Interviewer: The site includes the target's very last residue, an aspartate. What are we looking at?

Designer: A methylated-DNA--protein-cysteine methyltransferase from a Chloroflexota bacterium, paired with a nanobody. The structures, and every verdict on whether binding improves, weakens or holds, are computed rather than measured.

Interviewer: The target sequence is: MQYNYSIIETPIGSLSILADNKSLKMLKFSDSFQSFEKNLSMSKILRKKNIVLQNTEKQIQEYFRKERKIFDIPLDISLGTTFQQTVWKSLIDIEYGSLASYADIARNIKHPNAYRAVGNANNSNPISIIIPCHRVVGSNGNLSGYGGGIDKKKFLIDLEGQHD

The starting nanobody, numbered sequentially along its chain, is: QVQLQESGGGLVQAGGSLRLSCAASEHTLDPIAVGWFRQAPGKEREFVAAIRLNLGITYYADSVKGRFTISRDNAKRTQYLQMSSLKPEDTAVYYCAAKRTLRSPRKEEHYDYWGQGTQVTVSS

Backbone model:
């Protein structure tokens, strides 16, 4: 399996993006990328943009310019466990400019007592921004864990509130 | 039943300032976000400003950005709308609102509790 890799510059840091010729596999702030490289060690990685990476870069840039609210990029999250994939799919249903609690997500996936496990899955999200883990907060609106830091999470929430 | 009550409305000259206040009838309301909406005669009610209480993130309609400031005194459980550089087109009934959901604060259908409204009239 061949993967292509590139970097997108954003107002809040560099994003590392990884795709095969069909789907996006990873989008992470570059300072948090190392945890996913283990799963890709069996594959060739080329520093070259394919069509998936080109479309991803375009849509991410539109998002930061407040021109895009919804992404249209094929995603592959199959490296996640069944539980992780269930959580990540439910995150996509959180509207731009809205938030949800970990308890809300746990209820939505029909595991209402699993809010701590939902938090763990949320923090393991392989495709930041597009799978909107930044939209998940505590029931009182408090922030907790985010890849790349809480300041990036607050920035994304604020960005979406300004454009909504 | 929890009710919100606005105060501070009135008549003001264009370019002037006015401060609206909003308090709950009971101090047991514990909202996640609070906001202000307005309705001019013959128009639909529109979003003005909101604040998420724990995050401190503020939201403003484009038409009021830079002129209006929303704030919350959590100890008094009172929200304020400081209005400056007022224009005749700001004339409306202003409603305060509160919500206990995390959904977007810009949309009126997301708010659970509403005040009766206070008239603001800006003369030219």
């Amino acid at each position: 399996m061949q993967y292509n890799y590139s970097i997108i510059e954003t107002p809040i840091g560099s994003l590392s993006i990884l795709a095969d010729n069909k789907s996006l596999k990873m989008l992470k702030f570059s300072d948090s990328f190392q945890s996913f490289e283990k799963n890709l060690s069996m594959s060739k990685i080329l520093r070259k943009k394919n069509i998936v990476l080109q479309n991803t870069e375009k849509q991410i840039q539109e998002y930061f310019r407040k021109e895009r609210k919804i992404f249209d990029i094929p995603l592959d999250i199959s490296l996640g466990t069944t539980f992780q994939q269930t959580v990540w799919k439910s995150l996509i249903d959180i509207e731009y400019g809205s938030l949800a609690s970990y308890a809300d997500i746990a209820r939505n996936i029909k595991h209402p007592n699993a809010y701590r496990a939902v938090g763990n899955a949320n923090n393991s999200n392989p495709i930041s921004i597009i799978i909107p883990c930044h939209r998940v907060v505590g029931s009182n609106g408090n922030l907790s864990g985010y890849g790349g830091g809480i300041d990036k999470k607050k920035f994304l929430i604020d960005l979406e509130g300004q454009h909504d | 039943q929890v009710q919100l009550q606005e105060s501070g409305g009135g008549l003001v000259q264009a370019g002037g300032s006015l401060r609206l206040s909003c308090a709950a009838s009971e101090h047991t309301l514990d909202p996640i976000a609070v906001g202000w909406f307005r309705q001019a005669p013959g128009k639909e009610r529109e979003f003005v400003a909101a604040i998420r209480l724990n995050l401190g993130i503020t939201y403003y309609a484009d038409s009021v950005k830079g002129r209006f400031t929303i704030s919350r005194d959590n100890a008094k459980r009172t929200q304020y709308l400081q209005m400056s550089s007022l224009k005749p087109e700001d004339t409306a009934v202003y409603y305060c609102a509160a919500k206990r959901t995390l959904r977007s604060p810009r949309k009126e259908e997301h708010y659970d509790y509403w005040g009766q409204g206070t008239q603001v009239t800006v003369s030219s």

What do the nanobody substitutions Y59I in CDR2 and L102F in CDR3 do together?

Designer: The pair scores below the start. Y59 originally rests on target G161, while L102 nestles among target L99, A100, S101 and V137 and forms a backbone-to-backbone hydrogen bond with L99. The variant has no reliable placement, and neither substitution can be singled out.

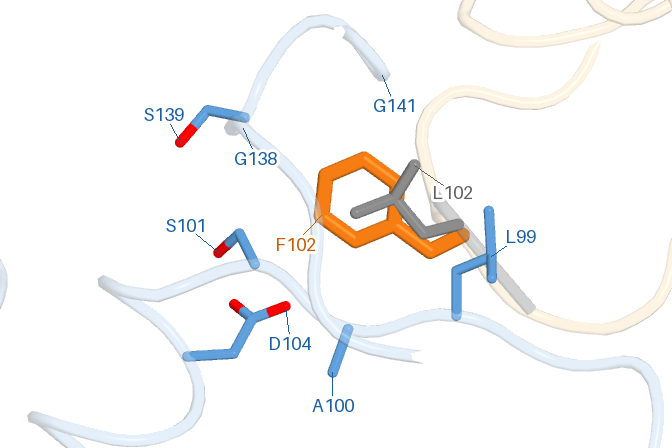
L102F, overlaid on the earlier pose near target L99, A100 and S101, with the old side chain gray, the new one orange and target residues blue. The close-ups each come from a single predicted structure, whose polar contacts are dashed; the description keeps to bonds found in a majority of the models.

Interviewer: And L102Y alone?

Designer: It ranks far lower, again without a dependable pose. A rigid ring with a polar hydroxyl may be a poor fit for the niche leucine fills.

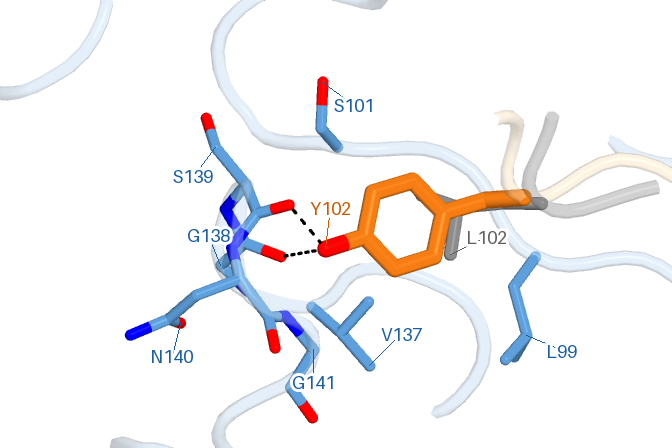
L102Y, with target L99, S101 and V137.

Interviewer: What about L55Q in CDR2 with L102M?

Designer: That scores below the start too. Nanobody L55 lies against target L143, its backbone hydrogen-bonded to K154. Glutamine makes that position polar and methionine gives up leucine's branching at 102. Either could matter, and the resulting pose is too uncertain to say.

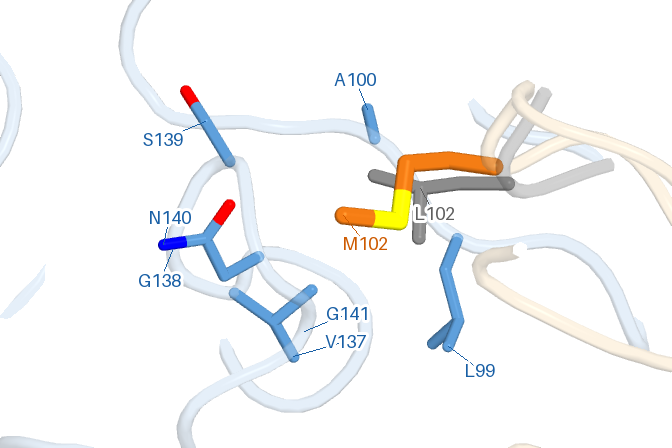
L102M, with target L99, A100 and V137.

Interviewer: How does L55P fare?

Designer: Lower, with no trustworthy pose. Proline constrains the backbone, lacks an amide hydrogen and has less reach, so it may disturb both the bond to target K154 and the packing against L143.

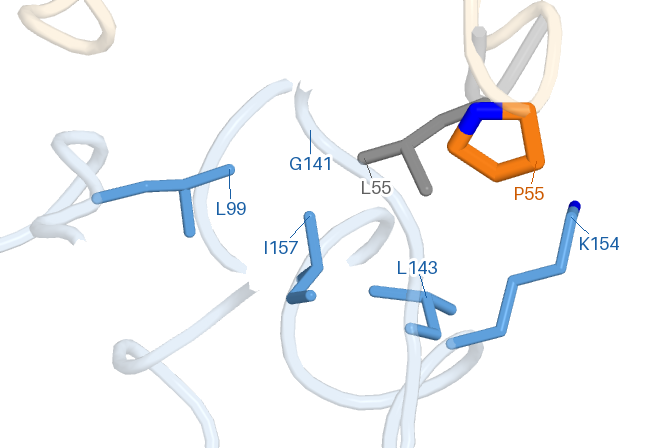
L55P, with target L143, K154 and I157.

Interviewer: What happens with R52W in CDR2?

Designer: It scores above the start and becomes the working design. Arginine touches target L99 and hydrogen-bonds to the G97 backbone. Tryptophan keeps only the L99 contact, but its broad ring probably covers that hydrophobic side chain better. Nanobody Y59 also gains contact with target D158 and a hydrogen bond to the I157 backbone.

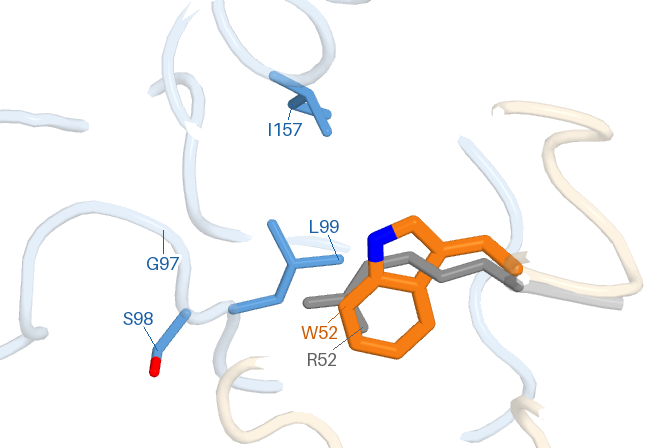
R52W, with target G97, S98, L99 and I157.

Interviewer: With W52 in place, what does R106Y in CDR3 do?

Designer: The design falls far below the working one. R106 hydrogen-bonds to the target's G161 backbone and forms a salt bridge with D164, that terminal aspartate. Tyrosine cannot supply the positive charge, a likely reason no convincing pose emerges.

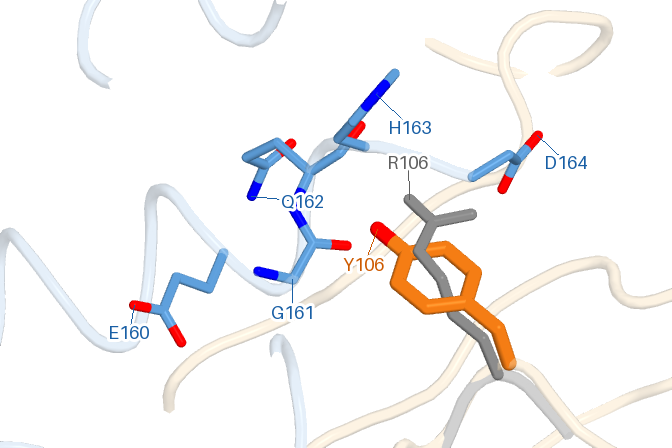
R106Y, overlaid on the earlier pose near target G161, H163 and D164.

Interviewer: And S104N, also in CDR3?

Designer: It ranks higher, so N104 joins W52 in the working design. The backbone hydrogen bond to target S98 remains, and the longer asparagine adds contact with G97. Glycine leaves its backbone exposed, which may let the amide settle close.

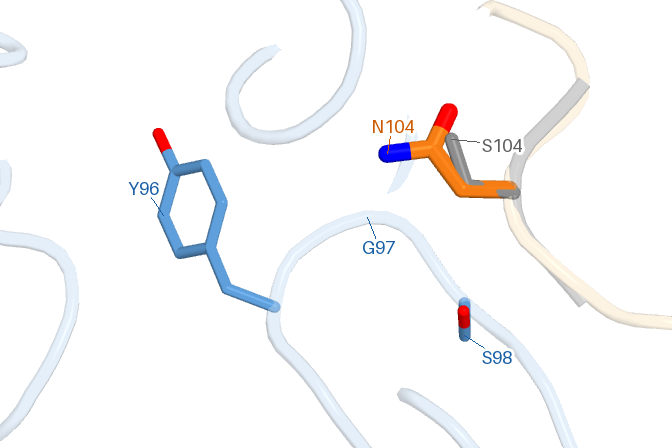
S104N, with target Y96, G97 and S98.

Interviewer: What about its neighbor, with R103K?

Designer: The two rank about level, and arginine stays. In this model R103 only grazes target E95 and S98. Lysine keeps the charge and brushes S98, so little changes.

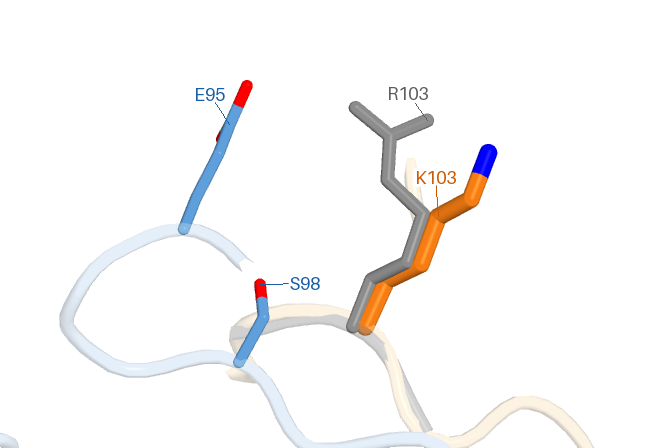
R103K, with target E95 and S98.

Interviewer: And R103T?

Designer: Threonine scores below the working design. It brushes target S98 just as lysine does, so the contacts don't explain the difference. A positive charge near the acidic E95 may help even without close pairing.

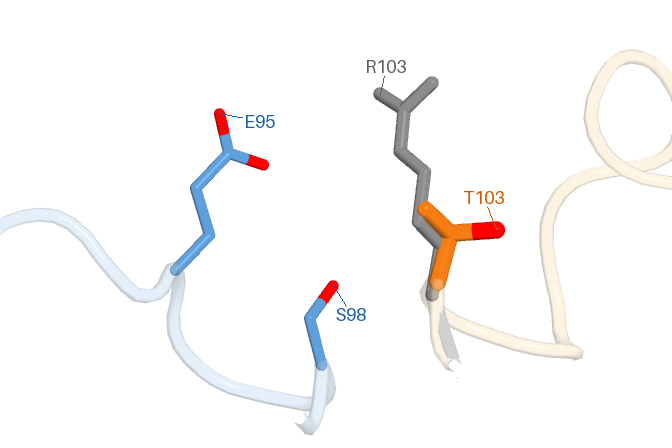
R103T, with target E95 and S98.

Interviewer: Suppose N54G in CDR2 comes with N104P?

Designer: Together they rank far lower. N54's hydrogen bond to the target's N140 backbone disappears, and glycine only skims G141 and N142. Proline hardly reaches target G97 and S98, losing the backbone bond to S98. Elsewhere, nanobody Y59 and L102 lose their hydrogen bonds to target I157 and L99, and R106 leaves H163. The loops may be shifting, though the blame can't be divided.

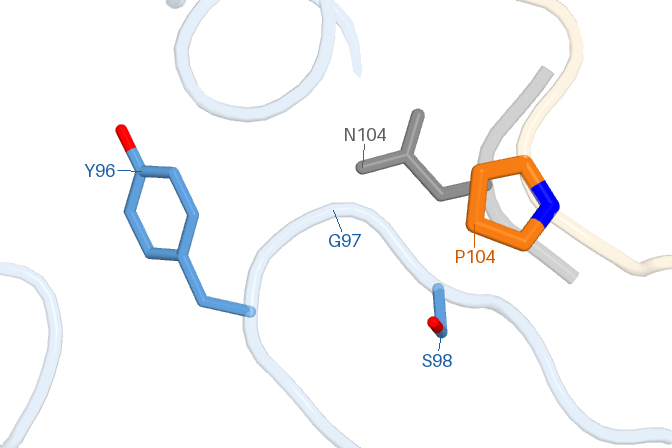
N104P, with target Y96, G97 and S98.

Interviewer: How does R106H compare?

Designer: It scores far below the working design. Arginine here hydrogen-bonds to the backbones of target G161 and Q162 and lies along H163 and D164. Histidine holds on to G161 alone. Shorter and mostly uncharged, it seems unable to span the target's tail.

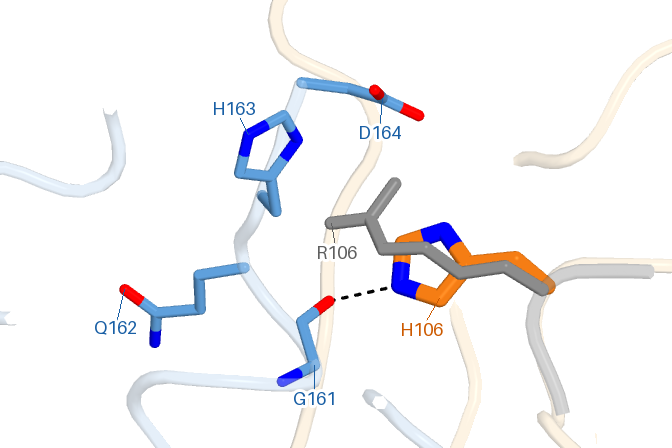
R106H, with target G161, Q162, H163 and D164.

Interviewer: What do I57L and T58N in CDR2 give?

Designer: A higher rank, and both enter the working design. Leucine meets the same target helix residues as isoleucine: K154, I157 and D158. T58's faint touch on D158 gives way to no lasting contact, and nanobody L55 loses contact with I157. Leucine's shape might suit the helix better, but the contacts reveal neither the reason nor which substitution helps.

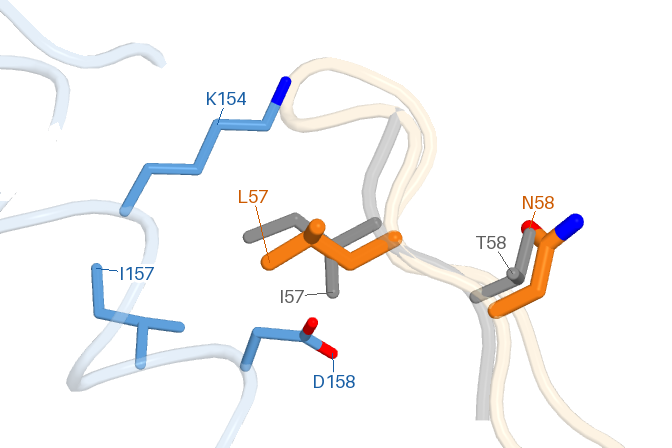
I57L and T58N, with target K154, I157 and D158.

Interviewer: What about I32E in CDR1?

Designer: It ranks lower. Isoleucine sits against target N140, whereas glutamate only brushes S139. Nanobody N54 gains packing against N140, and N104 a hydrogen bond to the target's Y96 backbone, but these apparently don't offset trading a nonpolar contact for an unpaired charge.

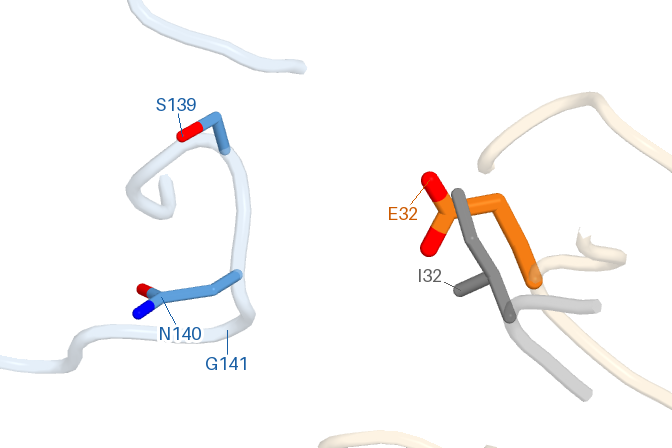
I32E, with target S139, N140 and G141.

Interviewer: And R103K on this newer working design?

Designer: It scores about the same, so arginine remains. This time R103 forms a salt bridge with target E95, while lysine merely grazes S98. That particular pairing therefore looks dispensable, at least while the charge stays.

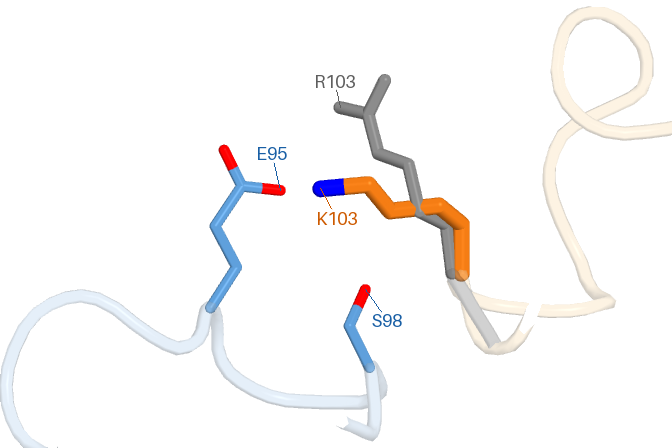
R103K, with target E95 and S98.

Interviewer: What does N54A do?

Designer: It ranks on a par with the working design and isn't kept. The hydrogen bond to target N140 goes, but alanine tucks against G141 and nanobody L55 regains contact with I157, perhaps compensating. This hints that proline drives the earlier N54G and N104P loss, although glycine could behave differently from alanine.

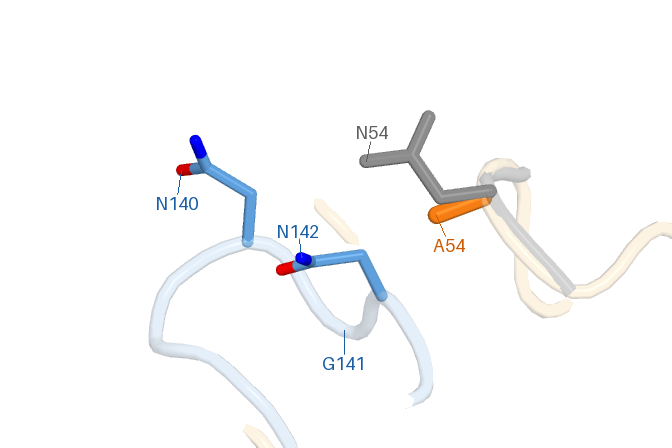
N54A, with target N140, G141 and N142.

Interviewer: Which design comes out best overall?

Designer: The one carrying R52W, I57L, T58N and S104N. It ranks far higher than the start, with a confidently predicted interface. Its sequence is: QVQLQESGGGLVQAGGSLRLSCAASEHTLDPIAVGWFRQAPGKEREFVAAIWLNLGLNYYADSVKGRFTISRDNAKRTQYLQMSSLKPEDTAVYYCAAKRTLRNPRKEEHYDYWGQGTQVTVSS

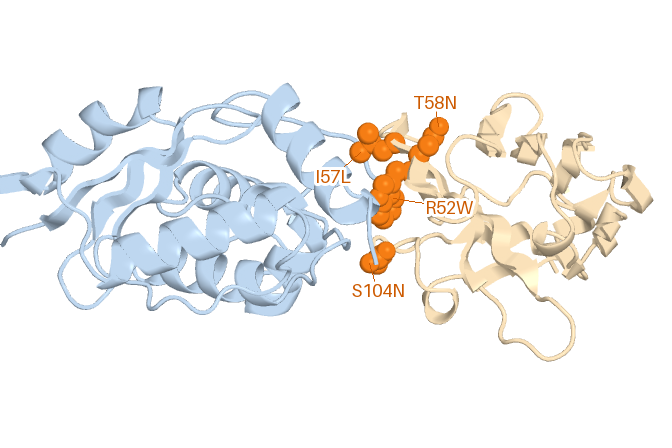
The whole final complex, with the target pale blue, the nanobody pale orange and side chains that differ from the start as orange spheres.

Interviewer: So what does this target want from a binder?

Designer: The predictions favor hydrophobic cover around target L99, from tryptophan at nanobody position 52 and leucine at 102, which also pairs with the L99 backbone. They favor arginine at 106, long and charged enough to engage the tail from G161 to D164. Asparagine at 104 suits target G97 and S98, and either arginine or lysine serves at 103, near E95.

The best model also places leucine at 55 against target L143, L57 and Y59 along the helix, and isoleucine at 32 against N140. Position 54 accepts asparagine or alanine.

The predictions argue against tyrosine at 102, tyrosine or histidine at 106, proline at 55, threonine at 103 and glutamate at 32. Proline at 104 and phenylalanine or methionine at 102 are suspect too, but each appears only alongside another substitution.